Substitutions in a nanobody designed against a glutamine amidotransferase domain-containing protein

The target was a glutamine amidotransferase domain-containing protein from a Candidatus Rokubacteria bacterium.

Target sequence: MEVARVGIVGDFDAGYEIHHTSDRALAQLGLRPQWVASSEVSAQRPEERLAGYAGLLIAPASRPYRSIAGVHAAIRFARERGVPLVGT

Starting nanobody, numbered sequentially along the chain: QVQLQESGGGLVQPGGSLRLSCAASGSSISNYRLGWYRQPPGKQREWVATINTKGEPLYADSVKGRFAISRDNAKNTVYLQMNDLKPEDTAVYYCNAIIGLLESWGQGTQVTVSS

Backbone model:
């Protein structure tokens, strides 16, 4: 069995406990969390950054996302491609 | 658990074609999201193409129009047809299968495009 990577789409903030909690929860489930900044998601071609993840989690924001368009594109990608998505 | 084995790699001249196959065993691929990735010499592995459970493909910009991914659920196999090959397509090609939180990788097949 190989544990899949889960993309956490959001702008990691080391001072925001919810971001640490999200990271720890996925790790405790045996998943491999990987943060993907909102600005790293292309609004036009989200698959270039996201195609390799088994699932996505949209991290709650401590500040406005660097790219709200990137977050929207990640959500759309997950729906259209059948990728599991969790929002918190 | 699905096990994956790639084949069809080799040495080809620029402008040539190859068809890669990825035979799956241990489970049916019908509910898996499938993909092809490649690792060029000295570089990180990069995404090439995916095909979802509905058979809808997506491609990296660098291969659009030249490569075609397909799945044959009855033969438990995913394919990558590669046309108009270029030296920058030289890499080890890996297939990948994802269902739920499980991910499987093949061992890779070498593609070399050289004059």
């Amino acid at each position: 069995m190989e544990v899949a990577r889960v993309g956490i789409v959001g702008d990691f903030d080391a001072g925001y406990e919810i971001h640490h909690t999200s990271d720890r929860a996925l790790a405790q489930l045996g998943l491999r969390p990987q943060w993907v900044a909102s600005s790293e998601v292309s609004a036009q071609r989200p698959e270039e950054r996201l195609a390799g993840y088994a699932g996505l989690l949209i991290a709650p924001a401590s500040r406005p996302y660097r790219s709200i368009a990137g977050v929207h594109a990640a959500i759309r990608f997950a729906r259209e491609r059948g990728v599991p998505l969790v929002g918190t | 658990q699905v096990q994956l084995q790639e084949s069809g790699g080799g040495l080809v001249q620029p402008g040539g074609s190859l068809r890669l196959s990825c035979a799956a065993s241990g489970s049916s691929i019908s509910n898996y999201r499938l993909g092809w990735y490649r690792q060029p010499p000295g570089k990180q592995r990069e995404w090439v193409a995916t095909i979802n459970t509905k058979g809808e493909p997506l491609y990296a910009d660098s291969v659009k129009g030249r490569f075609a991914i397909s799945r044959d659920n009855a033969k438990n196999t995913v394919y990558l047809q590669m046309n108009d090959l270029k030296p920058e397509d030289t890499a080890v090609y890996y297939c990948n299968a994802i269902i739920g939180l499980l991910e499987s990788w093949g061992q890779g097949t070498q593609v070399t495009v050289s004059s």

Binding was never measured; all structures and outcomes described here were computational predictions.

1. The interaction made by the Leu102Asp variant was predicted to lose much strength against the template (the best design so far, here the starting nanobody). Leu102, in CDR3, had packed against target Met1, whereas the variant could not be placed confidently on the target. A short, charged side chain was presumably a poor neighbour for methionine.

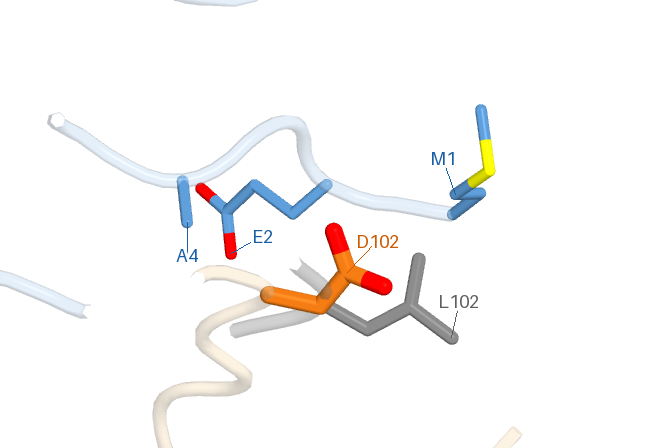
Leu102Asp overlaid on the template's pose near target Met1, Glu2 and Ala4, with the old side chain gray, the new one orange and target residues blue. Throughout, dashed lines are the polar contacts of just the one model drawn; the description keeps to bonds found in a majority of the models.

2. Carrying Glu103Gln, the nanobody was predicted to be a stronger binder than the template. This CDR3 residue kept its backbone hydrogen bond to target Glu2 and its packing on Ala4, and the glutamine added a second hydrogen bond and packing with Glu2. The neutral amide probably relieved repulsion between two carboxylates while supplying a donor. This variant became the template.

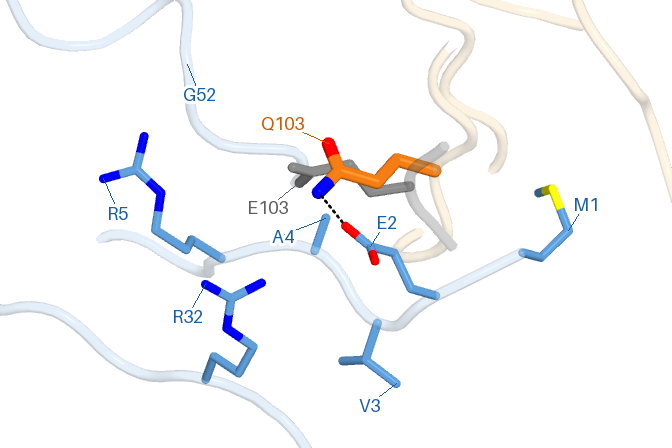
Glu103Gln with target Glu2, Val3 and Ala4.

3. Versus the template, Arg33Tyr/Thr50Gln bound far worse in the model, and no reliable pose emerged. Arg33, in CDR1, had hydrogen-bonded to the backbone of target Ala54 and packed on Val83, while Thr50, in CDR2, had only grazed Arg81. Losing the arginine was the likelier cause, although the two effects were not separated.

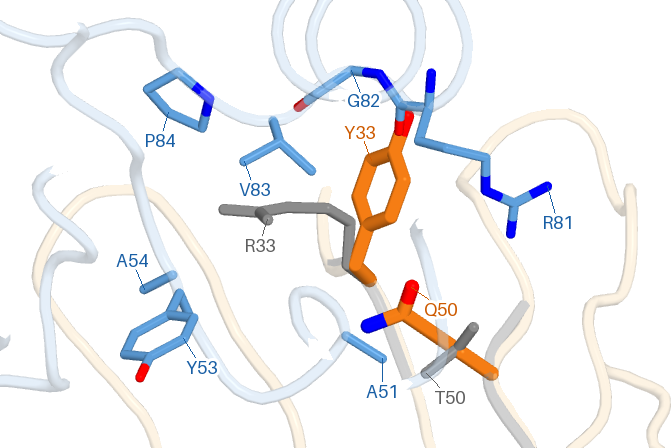
Arg33Tyr/Thr50Gln overlaid on the template's pose near target Ala54, Arg81 and Val83.

4. Once Leu101Asn/Leu102Lys was introduced, the nanobody was expected to bind much more loosely, and its position became uncertain. Leu101 had lain against target Val6, Leu31, Ala54 and Val86, its backbone hydrogen-bonded to that of Ala4, and Leu102 had covered Met1 and Val3. These nonpolar surfaces probably offered polar side chains little in return for shedding water.

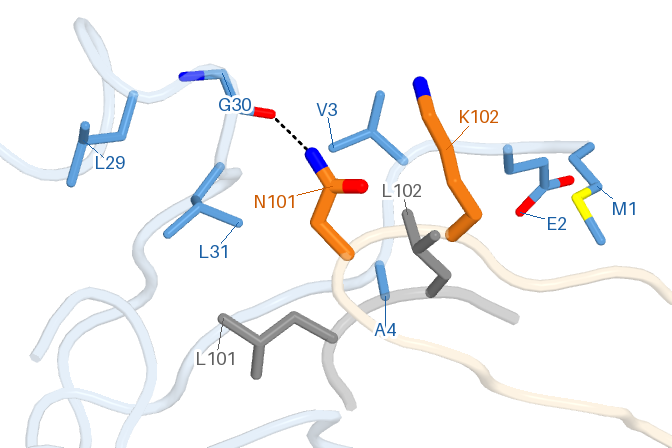
Leu101Asn/Leu102Lys with target Met1, Val3, Ala4 and Leu31.

5. For Arg33Val/Asn52Asp, the model expected binding to fall sharply and gave no dependable arrangement of the complex. Valine could not reproduce the arginine's side-chain hydrogen bond to target Ala54. Asn52, in CDR2, had packed on target Arg81, and any attraction between the new aspartate and that residue was evidently insufficient to compensate.

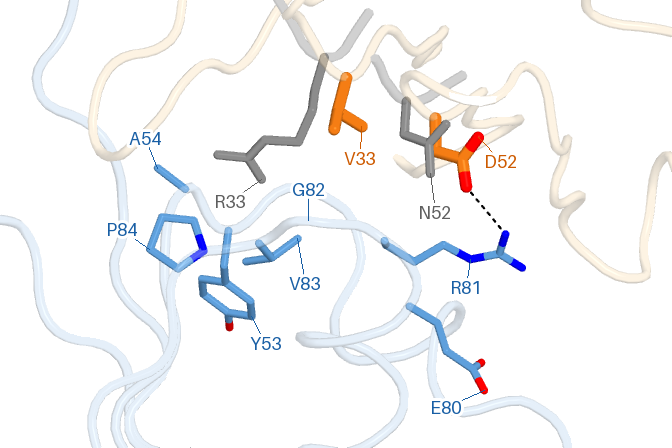
Arg33Val/Asn52Asp with target Ala54, Arg81 and Val83.

6. With Glu56Asn/Leu101Phe installed, the nanobody was predicted to be a superior binder. Asn56, in CDR2, preserved the backbone hydrogen bond to target Arg81. Phe101 retained all the leucine's contacts and also reached target Pro84. Fuller coverage of the hydrophobic patch was a plausible explanation, though neither substitution was examined alone. Both entered the template.

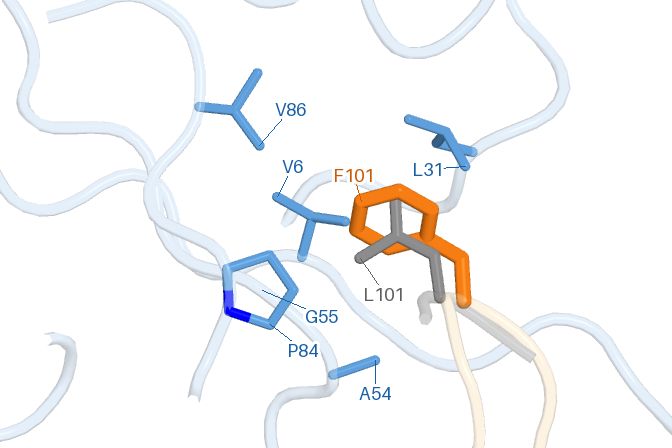
Leu101Phe with target Val6, Leu31, Ala54, Pro84 and Val86.

7. The interaction made by the Phe101Tyr/Ser104Asp variant was computed to be much weaker than the template's. Tyr101 kept the backbone bond to target Ala4 and the contact with Leu31, but exchanged Val6, Ala54, Pro84 and Val86 for Val3, suggesting that its hydroxyl was poorly accommodated in the patch. Binder Arg33 also lost its packing on target Val83. New hydrogen bonds, from Asp104 to the backbone of target Met1 and from binder Trp105 to target Glu2, did not offset these losses.

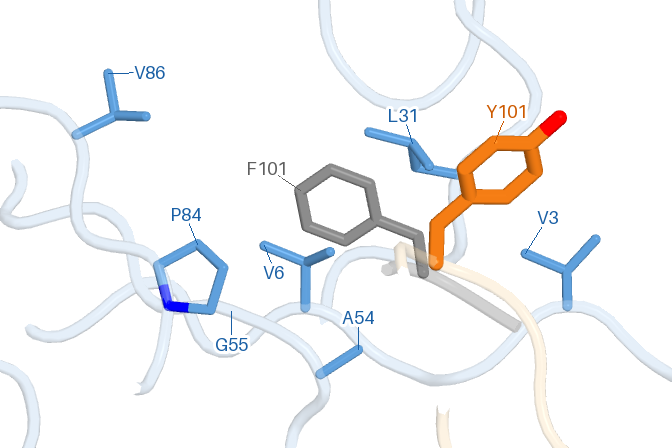
Phe101Tyr with target Val3, Val6, Leu31, Ala54, Pro84 and Val86.

8. Carrying Ile98Leu/Leu102Asp, the nanobody was predicted to be a far weaker binder. Leu98, in CDR3, packed on target Ala54 as isoleucine had, but Asp102 abandoned Met1 and Val3 and found no lasting partner. Elsewhere, binder Arg33 lost packing on target Ala54, and framework residues Trp47 and Asp61 lost contacts with target Glu48. Given variant 1, the aspartate was the likely cause.

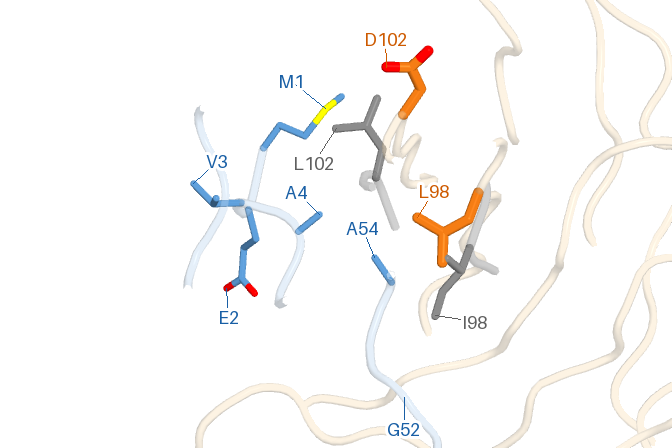
Ile98Leu/Leu102Asp with target Met1, Val3 and Ala54.

9. Versus the template, Gly100Trp/Ser104Met bound worse in the prediction. Despite its bulk, Trp100 only brushed target Ala54, as glycine had. Met104 packed on target Met1 and binder Trp105 gained a hydrogen bond to target Glu2, while Phe101 lost touch with target Val86. These contacts did not clearly explain the decline; replacing glycine may have restricted the CDR3 backbone.

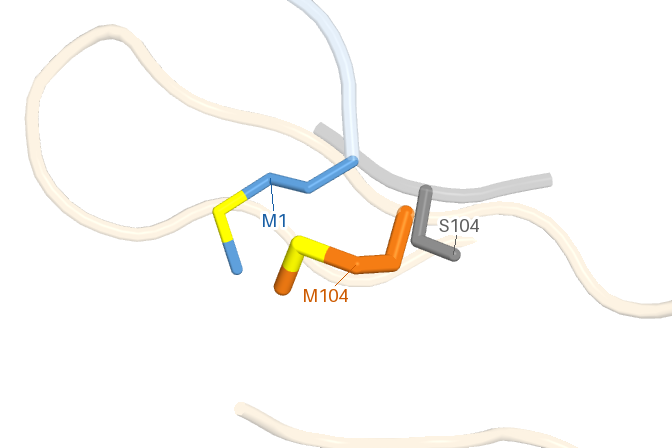
Ser104Met with target Met1.

10. Once Asn56Tyr/Phe101Trp was introduced, the nanobody was expected to bind far more loosely. Trp101 kept every contact of the phenylalanine and added target Gly55. Tyr56, however, lost the backbone hydrogen bond to target Arg81, and binder Asn52 no longer packed there. Disruption around Arg81 may have been responsible, although crowding by the larger indole could not be excluded.

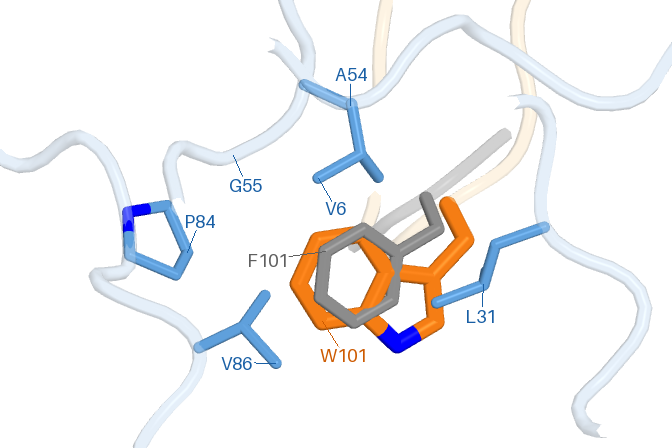
Phe101Trp with target Val6, Leu31, Ala54, Gly55, Pro84 and Val86.

11. For Leu102Gly, the model expected binding to fall. Packing on target Met1 and Val3 gave way to glancing contact with Met1, Glu2 and Ala4, and neighbouring Phe101 slipped away from target Val86. Since no charge was introduced, the result suggested that the leucine's nonpolar bulk itself contributed.

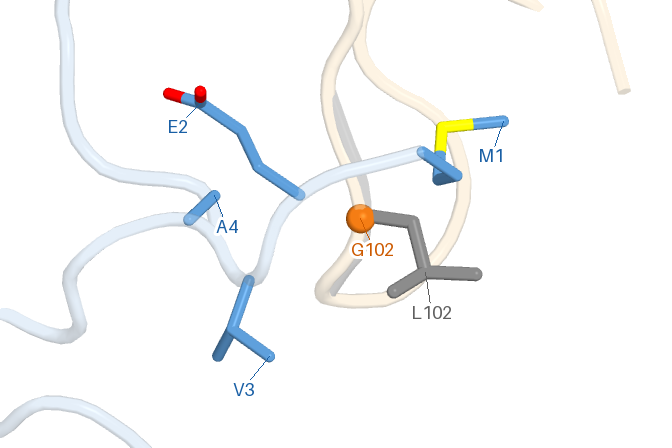
Leu102Gly with target Met1, Glu2, Val3 and Ala4.

12. With Leu58Trp/Gln103Tyr installed, the nanobody was predicted to be a greatly inferior binder, without a trustworthy pose. Leu58, in CDR2, had rested against the target's helical residues Glu47 and Arg81, and Gln103 had hydrogen-bonded to Glu2. Either aromatic ring might have been too large for its site.

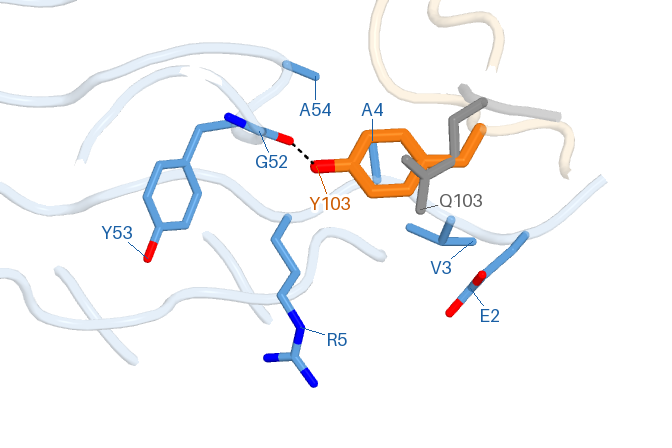
Gln103Tyr with target Glu2, Val3 and Ala4.

13. The interaction made by the Gly55Ser/Tyr59Glu variant was predicted to gain strength over the template. Within CDR2, position 55 made no persistent target contact before or after. Tyr59 had scarcely met target Glu47 and Glu48, whereas Glu59 formed a backbone hydrogen bond to target Arg45. This bond may have helped, though the substitutions were not separated, and the gain came despite Phe101 losing contact with target Val86. Both were carried forward.

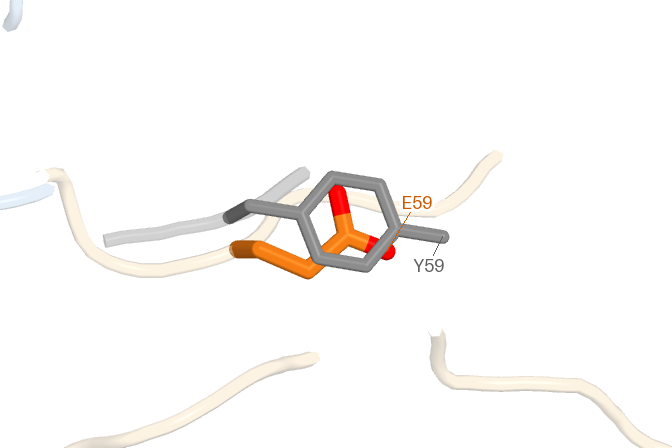
Tyr59Glu, with no target residue near enough to be drawn.

14. Carrying Leu58Ile, the nanobody was expected to bind about as well as the template. Isoleucine packed on target Glu47 and Arg81 as leucine had, and Phe101 regained target Val86. The site appeared to accept either aliphatic isomer, and the template kept its leucine.

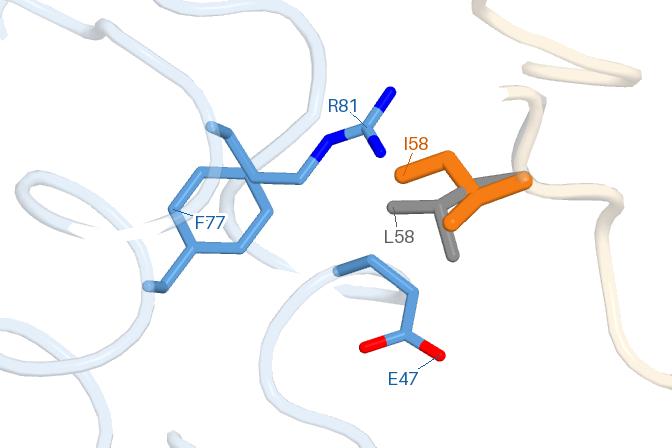
Leu58Ile with target Glu47, Phe77 and Arg81.

15. Versus the template, Glu59Gln bound about equally well in the model. The backbone hydrogen bond to target Arg45 persisted, which suggested that a negative charge was unnecessary at this position. Glu59 was retained.

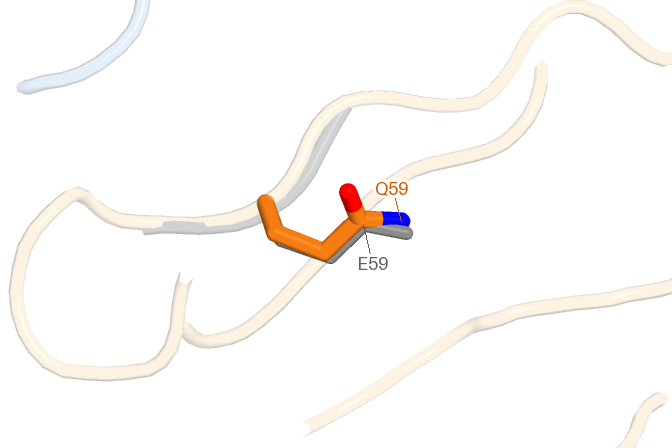
Glu59Gln, with no target residue near enough to be drawn.

16. Once Arg33Trp was introduced, the nanobody was predicted to bind much more loosely and could not be positioned with confidence. Arg33 had hydrogen-bonded to the backbone of target Ala54 while packing on Ala54 and Val83. This lone substitution supported the inference from variants 3 and 5 that the site required arginine's long, flexible chain and donor-rich tip.

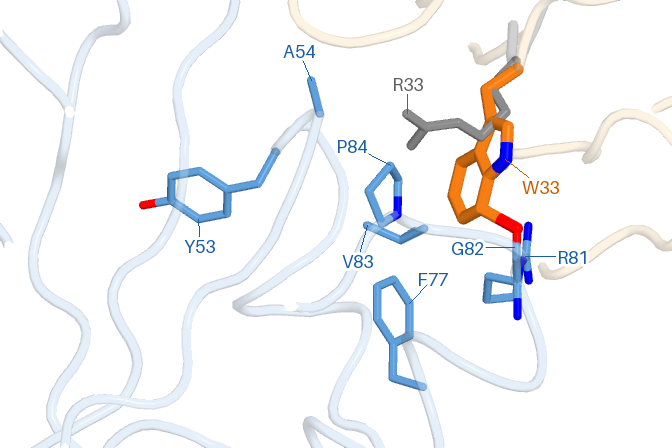
Arg33Trp with target Ala54, Arg81 and Val83.

The best design overall was variant 13, which carried Gly55Ser/Glu56Asn/Tyr59Glu/Leu101Phe/Glu103Gln. It was predicted to bind far better than the starting nanobody, through a confidently modelled interface.

Final sequence: QVQLQESGGGLVQPGGSLRLSCAASGSSISNYRLGWYRQPPGKQREWVATINTKSNPLEADSVKGRFAISRDNAKNTVYLQMNDLKPEDTAVYYCNAIIGFLQSWGQGTQVTVSS

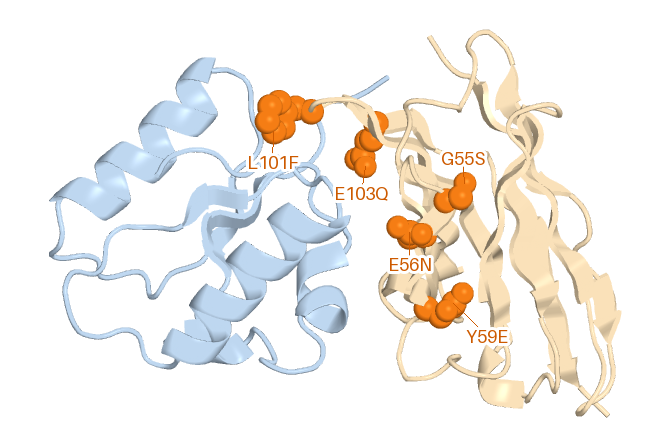
The final complex, with the target pale blue, the binder pale orange and side chains that differ from the start shown as orange spheres.

The predictions favoured a CDR3 whose backbone paired with target Glu2 and Ala4, with phenylalanine at position 101 against the Val6, Leu31 and Ala54 patch, leucine at 102 over Met1 and Val3, and neutral glutamine at 103 beside Glu2. They also favoured arginine at 33, bonded to the target's Ala54 backbone. In CDR2, the preferred designs had asparagines at 52 and 56 against target Arg81, leucine or isoleucine at 58, and glutamate or glutamine at 59 near target Arg45. Framework Trp47, packed on target Glu47, Glu48 and Ala51, and Asp61, salt-bridged to Arg45, contributed further contacts but were never varied.

The predictions argued against replacing Arg33, placing a charged residue or glycine at 102, or returning an acid to 103. Asparagine, tyrosine or tryptophan at 101 and large aromatics at 56, 58, 100 or 103 also appeared only in variants predicted to be weaker, although always alongside a second substitution.